Nanobody substitutions against a Hyphomicrobiales RelE/StbE toxin

The nanobody covered a helical face and the neighbouring strands of its target, a RelE/StbE family mRNA interferase toxin from a Hyphomicrobiales type II toxin-antitoxin system. This surface mixed charged side chains with hydrophobic patches. All structures here, and every gain or loss, were computational estimates rather than measurements.

Target sequence: MRLVWARYALDDRDTIFSYIERENPRAAVHVDEEIVSAVRRLLDFPESGRPGRIAGTRELVIPRTPYIAAYMVMEDRIRILRVLHGAQKWPSELDDG

Starting nanobody: QVQLVESGGGLVQAGDSLRLACAASGIILSSGYVGWFRQAPGKEREYIARIIVRRDKTYYADSVKGRYTISRDNAKNTAYLQMNSLKPEDTANYYCAAEEIEVSGDEVELNYYWGQGTQVTVSS

In silico complex, binder last:
Amino acid sequence: MRLVWARYALDDRDTIFSYIERENPRAAVHVDEEIVSAVRRLLDFPESGRPGRIAGTRELVIPRTPYIAAYMVMEDRIRILRVLHGAQKWPSELDDG
Amino acid sequence: QVQLVESGGGLVQAGDSLRLACAASGIILSSGYVGWFRQAPGKEREYIARIIVRRDKTYYADSVKGRYTISRDNAKNTAYLQMNSLKPEDTANYYCAAEEIEVSGDEVELNYYWGQGTQVTVSS
């Protein structure tokens, strides 16, 4: 079982880091560590997230942060699709702006 | 087969400088991040400094800001931590860590490596 990230998910991670670091560089590092640790635990517990907003996906709440990882469980891998703020408009909805 | 090897630790007096090195083999320190952590006895591991390579950005913990400088030498595949104005509270094991980003088509794999640590002891 492998853990892979879509390029969009890697971009999301960078965007989150940049957003936080402007105000609190220490918090940016901490949140980044929480994201990575949470998604890596999916290798042991692939079904620990809830069924996602998009059919065929699951969502993992990242502890101690406002972020959620959207992912898929596939035969040989777990694919991280996006990392988004839980209060933000998600891409599965048509563009609202 | 992948190794991160720290060197440059030792016993110094308060106010002194040290330069730590982290030599990498089996990976190239050019895709994810490379950074330094420390852990004092009985304390949690603390991030000190990090280069996020693809963003060309550095970060420093407040406890060392202005005193430490992280850098890298791509030709030697080595990262450095220059530590100035050392204080007794800087005493710790210092660990190098790296994130490797592997791209395969539209997918990315993240790999993480640690060194064994090098002891820095600052006497008053």

Numbering runs sequentially along each chain, not by an antibody scheme. Substitutions are always in the binder, and each mutant was built on the running best.

Mutant 1. I101T and Y112R changed CDR3, where Ile101 grazed target Leu10 and Tyr112 lay against target Val36 and Arg40. The interaction was predicted to suffer badly, and no reliable pose emerged. An arginine facing target Arg40 may have been repelled, though the two substitutions were not separated.

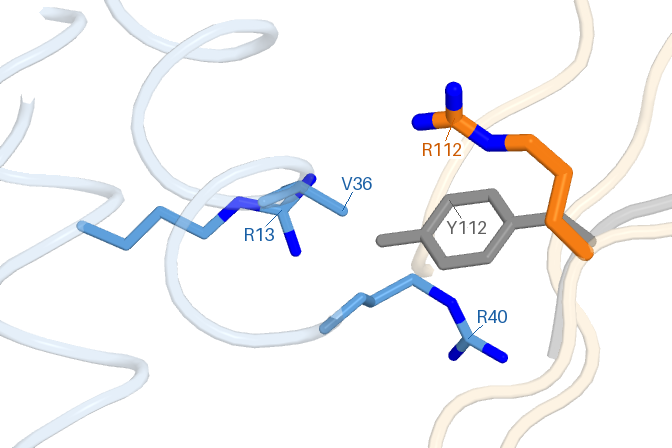
Y112R near target Arg13, Val36 and Arg40, with the old side chain gray, the new one orange and target residues blue. Here and below, any dashes link polar atoms that lie close in one sampled model; only those that persist from model to model count as bonds in the text.

Mutant 2. E109L replaced a CDR3 glutamate that formed a salt bridge with target Arg2 and rested on target Val4. The prediction was a probable impairment. Leu109 only brushed target Leu3, while binder Val108 gained packing on target Arg7. That gain apparently did not repay the lost charge pair.

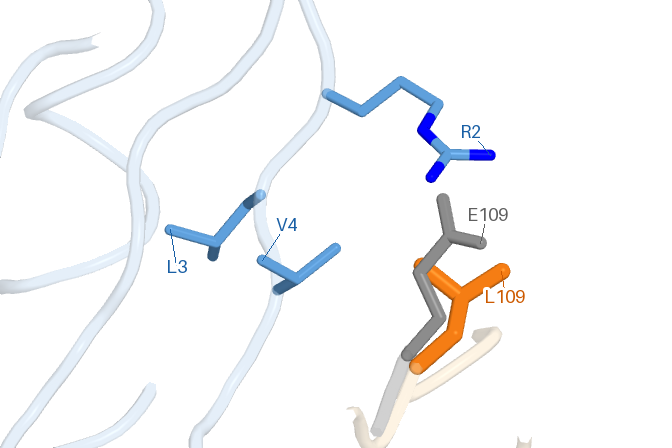
E109L near target Arg2, Leu3 and Val4.

Mutant 3. R54S, K57Y, I101V and G105D came together. In CDR2, Arg54 paired with target Asp14 close to target Arg13, and Lys57 paired with target Glu21. Ile101 and Gly105 skimmed target Leu10 and Arg7, respectively. The binder was predicted to be far looser than the running best and could not be placed confidently. Removing positive charges from an acidic stretch of helix was one plausible cause.

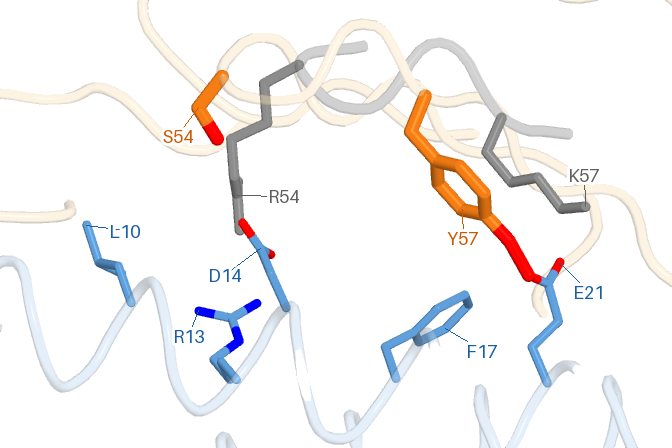
K57Y and R54S near target Leu10, Arg13, Asp14, Phe17 and Glu21.

Mutant 4. I52W, V103Q, E107S and Y112I altered Ile52, which sat on target Phe17; Val103, which grazed target Arg7; Glu107, which packed on target Val4 and bridged to target Arg77 and Arg79; and Tyr112, on target Val36 and Arg40. The modelled interaction suffered severely, leaving no dependable pose. Lost salt bridges or crowding by tryptophan could have contributed.

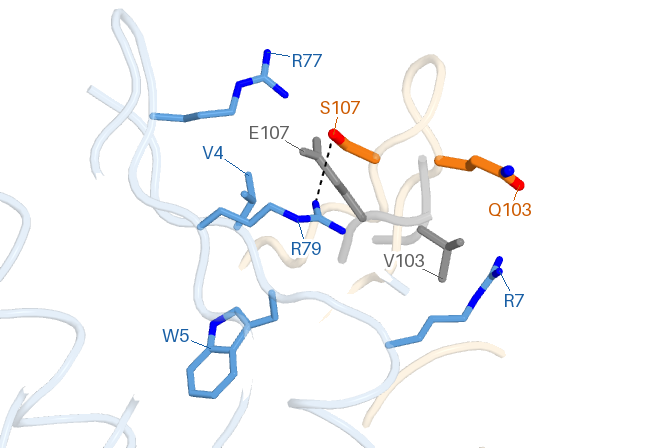
E107S and V103Q near target Val4, Trp5, Arg7, Arg77 and Arg79.

Mutant 5. S31T in CDR1 and V53I in CDR2 slightly enlarged residues that had no steady contact with the target. The computed result was a probable improvement, and both were carried forward. Neither new side chain touched the target steadily either, so direct contacts did not explain the gain.

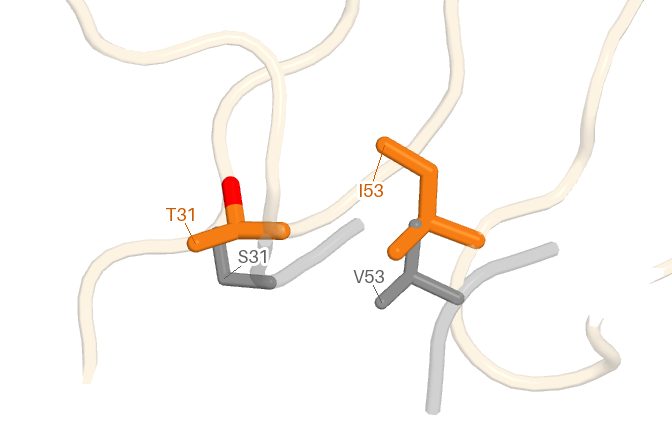
S31T and V53I, with no target residue close enough to draw.

Mutant 6. Y59F removed the hydroxyl from a CDR2 tyrosine that lay across target Phe17, Glu21, Pro25 and Val29 and hydrogen-bonded to Glu21. Predicted binding was much looser than for the running best. Phe59 kept only its packing on Phe17 and Glu21. Binder Arg55 lost contacts with target Asp14, Phe17 and Glu21, while binder Arg50 paired with target Asp32 but approached the like charge of target Arg13. The hydroxyl probably held the ring, and CDR2 with it, in register on the helix.

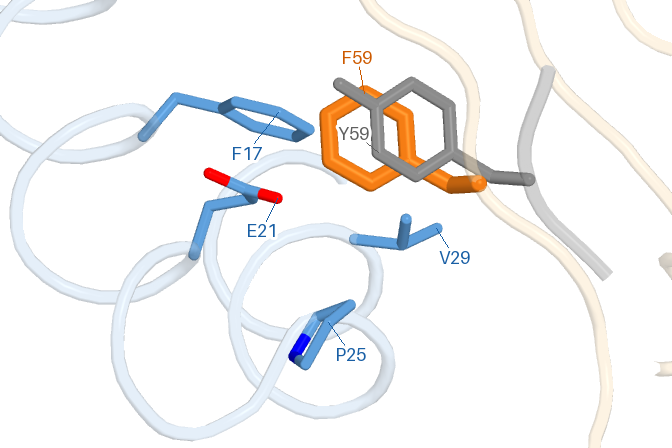
Y59F near target Phe17, Glu21, Pro25 and Val29.

Mutant 7. R54S, R55N, G105S and V108I spanned CDR2 and CDR3. Arg54 paired with target Asp14, and Arg55 engaged target Asp14, Phe17, Ser18 and Glu21. The Gly105 backbone hydrogen-bonded to target Arg7, while Val108 paired backbones with target Trp5 and packed on Trp5 and Leu10. The interaction was predicted to suffer heavily, with no credible pose. The short, neutral CDR2 replacements may have left the target's acids without partners.

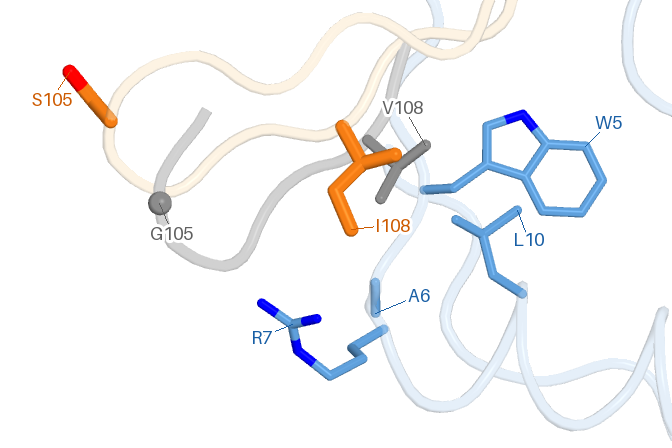
V108I and G105S near target Trp5, Ala6, Arg7 and Leu10.

Mutant 8. V103A and G105A changed Val103, in marginal contact with target Arg7, and Gly105, whose backbone bonded to the same arginine. The prediction was a large impairment, and the pose was uncertain. The loop may have needed glycine's backbone freedom, the bulk of valine, or both.

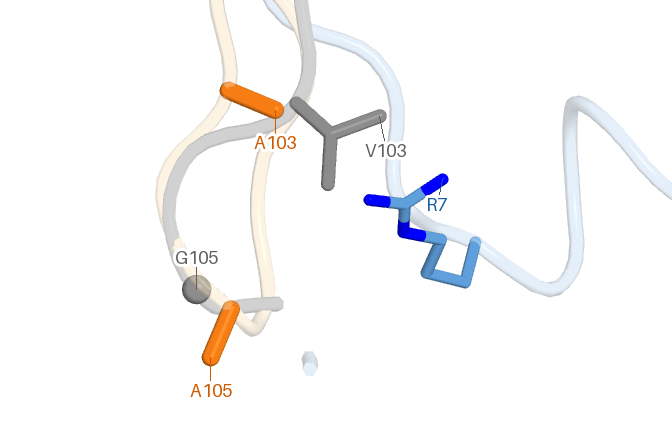
G105A and V103A near target Arg7.

Mutant 9. R50H, G105T, E109D and Y112N replaced Arg50, which packed on target Val29 and paired with target Glu33; Gly105, bonded to target Arg7; Glu109, paired with target Arg2; and Tyr112, on target Val36 and Arg40. The binder was expected to be far looser than the running best and found no convincing placement. Shorter side chains may have failed to reach their partners, but no single cause could be assigned.

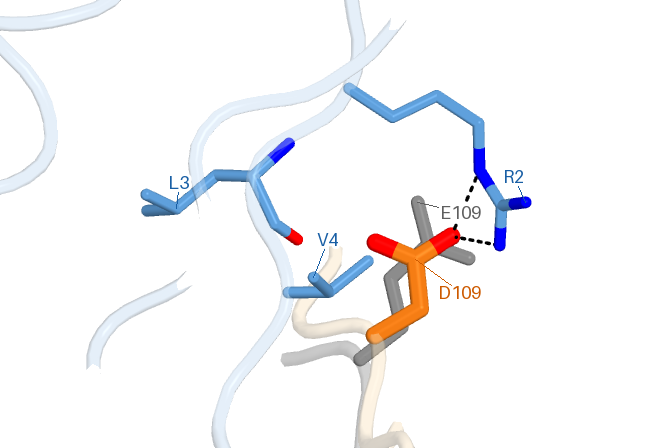
E109D near target Arg2, Leu3 and Val4.

Mutant 10. E99S and G105S altered the CDR3 glutamate paired with target Arg13 and the glycine bonded to target Arg7. The computed interaction suffered greatly, and no trustworthy pose remained. Serine could not supply the negative charge at 99 and may have restricted the loop at 105.

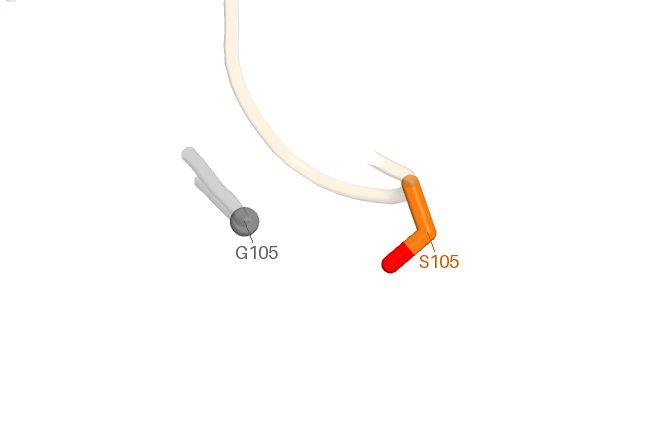
G105S laid onto the earlier design's pose, with no target residue close enough to draw.

Mutant 11. Y112E put an acid in place of the ring lying on target Val36 and Arg40. A probable impairment was predicted. Glu112 hardly reached Arg40 and left Val36, although binder Arg50 gained a salt bridge to target Asp32 and binder Ile101 packed on target Leu10. This patch seemed to reward a broad packing surface more than an opposite charge.

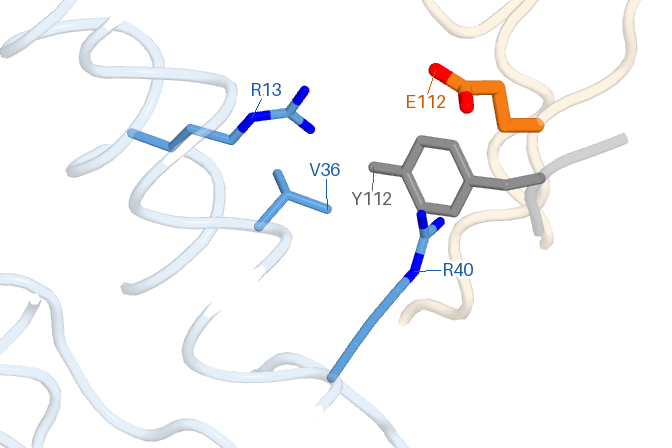
Y112E near target Arg13, Val36 and Arg40.

Mutant 12. R54K exchanged the arginine that paired with target Asp14 while lying close to target Arg13. The binder was predicted to be tighter than the running best, and the substitution was kept. Lys54 touched Asp14 only lightly and no longer crowded Arg13, while binder Arg55 gained a salt bridge to Asp14. Lysine probably eased repulsion while keeping the loop positive.

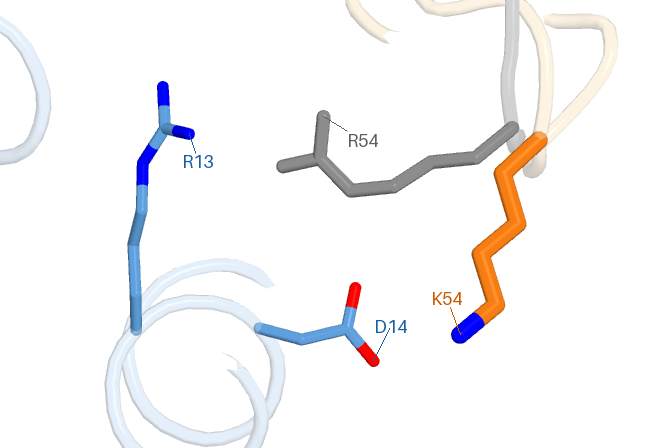
R54K near target Arg13 and Asp14.

Mutant 13. Y59Q and L110G replaced the tyrosine spanning target Phe17, Glu21, Pro25 and Val29, and the CDR3 leucine resting on target Trp5. The interaction was predicted to suffer sharply, and no pose was well supported. Both substitutions removed hydrophobic surface, a likely cost even though glutamine could still form hydrogen bonds.

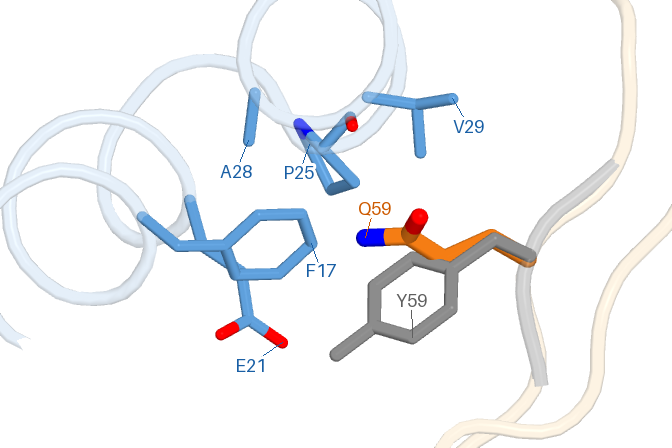
Y59Q laid onto the earlier design's pose, near target Phe17, Glu21, Pro25, Ala28 and Val29.

Mutant 14. Y59L, E99R, E109D and Y112H changed Tyr59, which covered the target's Phe17 to Val29 patch; Glu99 and Glu109, paired with target Arg13 and Arg2, respectively; and Tyr112, on target Val36 and Arg40. The modelled outcome was a severe impairment, without a reliable pose. Reversing the charge opposite Arg13 and losing the Tyr59 hydroxyl were both plausible contributors.

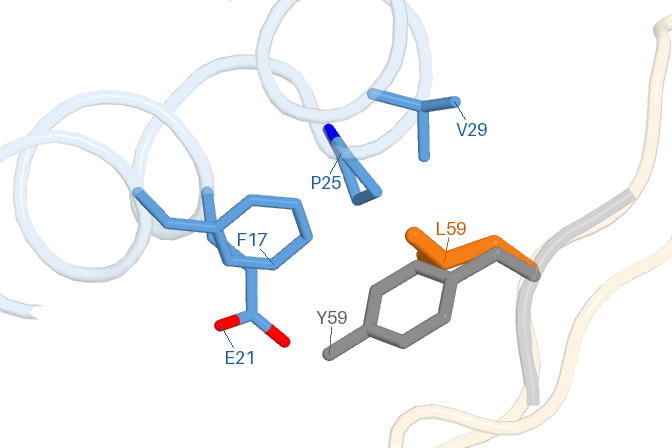
Y59L laid onto the earlier design's pose, near target Phe17, Glu21, Pro25 and Val29.

Mutant 15. R55Q, K57Y, E99Q and E107D all altered salt-bridging residues. On the target, Arg55 paired with Asp14 and Glu21, Lys57 with Glu21, Glu99 with Arg13, and Glu107 with Arg77 and Arg79. Computed binding was far looser than for the running best, and the placement was unresolved. Neutralizing or shortening these side chains together probably disrupted the charge match.

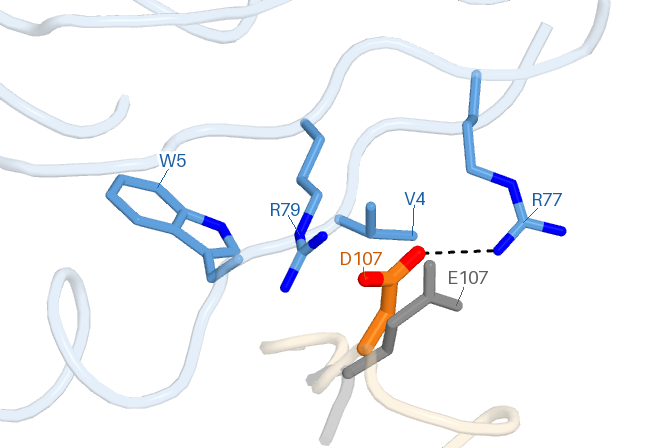
E107D near target Val4, Trp5, Arg77 and Arg79.

Mutant 16. I28T and S30N changed CDR1 residues with no steady target contact, while V103I and L110I changed residues that grazed target Arg7 and packed on target Trp5, respectively. The interaction was predicted to benefit, and all four were carried forward. Ile103 and binder Val108 now packed on Arg7, and Ile110 stayed on Trp5. Binder Glu109 lost its packing on target Val4, and the CDR1 pair still made no steady contact. Fuller cover of Arg7 may have helped, though no substitution was isolated.

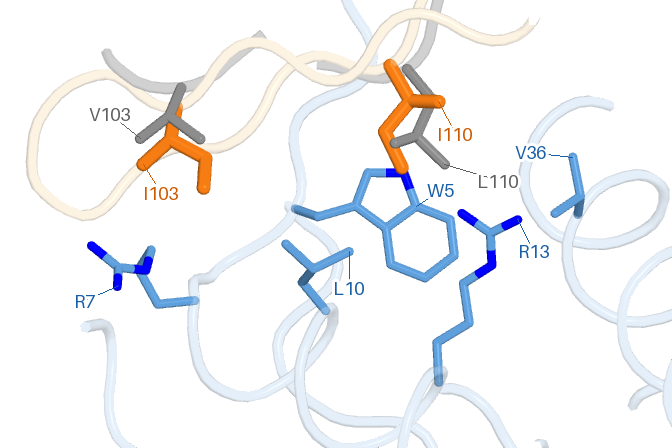
L110I and V103I near target Trp5, Arg7, Leu10, Arg13 and Val36.

Mutant 17. E99Q and G105E replaced the glutamate paired with target Arg13 and the glycine that now only skimmed target Arg7. The prediction was a large impairment, with no dependable pose. Glutamine's missing charge, a strained loop at 105, or both may have been responsible.

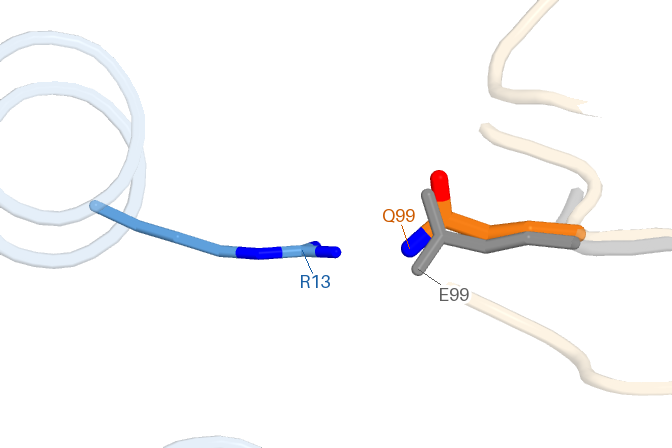
E99Q laid onto the earlier design's pose, near target Arg13.

The overall best was mutant 16, carrying I28T, S30N, S31T, V53I, R54K, V103I and L110I. It was predicted to bind far better than the start, with a confidently modelled interface.

Final nanobody: QVQLVESGGGLVQAGDSLRLACAASGITLNTGYVGWFRQAPGKEREYIARIIIKRDKTYYADSVKGRYTISRDNAKNTAYLQMNSLKPEDTANYYCAAEEIEISGDEVEINYYWGQGTQVTVSS

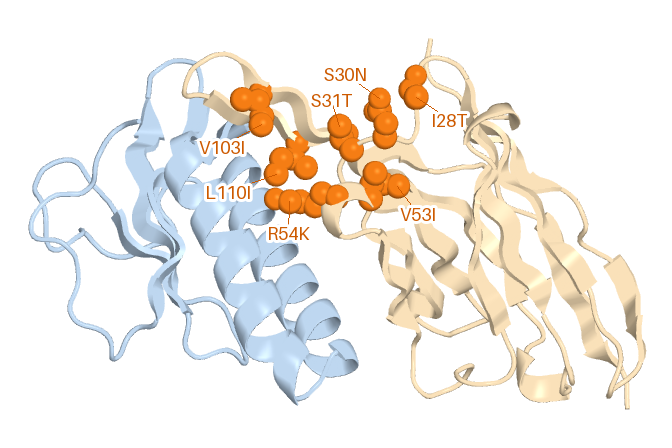
The whole final complex, with the target pale blue, the binder pale orange and side chains that differ from the start as orange spheres.

On the target's helical face, the predictions favored a positive CDR2, with Lys54, Arg55 and Lys57 facing target Asp14 and Glu21, and Arg50 facing target Glu33. Lysine was preferred to arginine at 54, beside target Arg13. Binder Tyr59 appeared to need its hydroxyl, and it shared the target's Phe17 and Val29 patch with binder Ile52 and Tyr47. Framework Asp62 also paired with target Arg26.

In CDR3, the favored design kept glutamates at 99, 107 and 109, opposite target Arg13, Arg77 with Arg79, and Arg2, respectively. Binder Asp106 and Val108 paired backbones with target Arg7 and Trp5. Branched hydrophobic side chains at 101, 103, 108 and 110 covered target Trp5, Arg7 and Leu10, and binder Tyr112 covered target Val36 and Arg40.

The predictions argued most directly against Y59F, E109L and Y112E, each tested alone. Every mutant that replaced Gly105 or Glu99 also lost a reliable pose, though always alongside other substitutions. Overall, they favored modest changes that preserved the charge pairs and aromatic packing.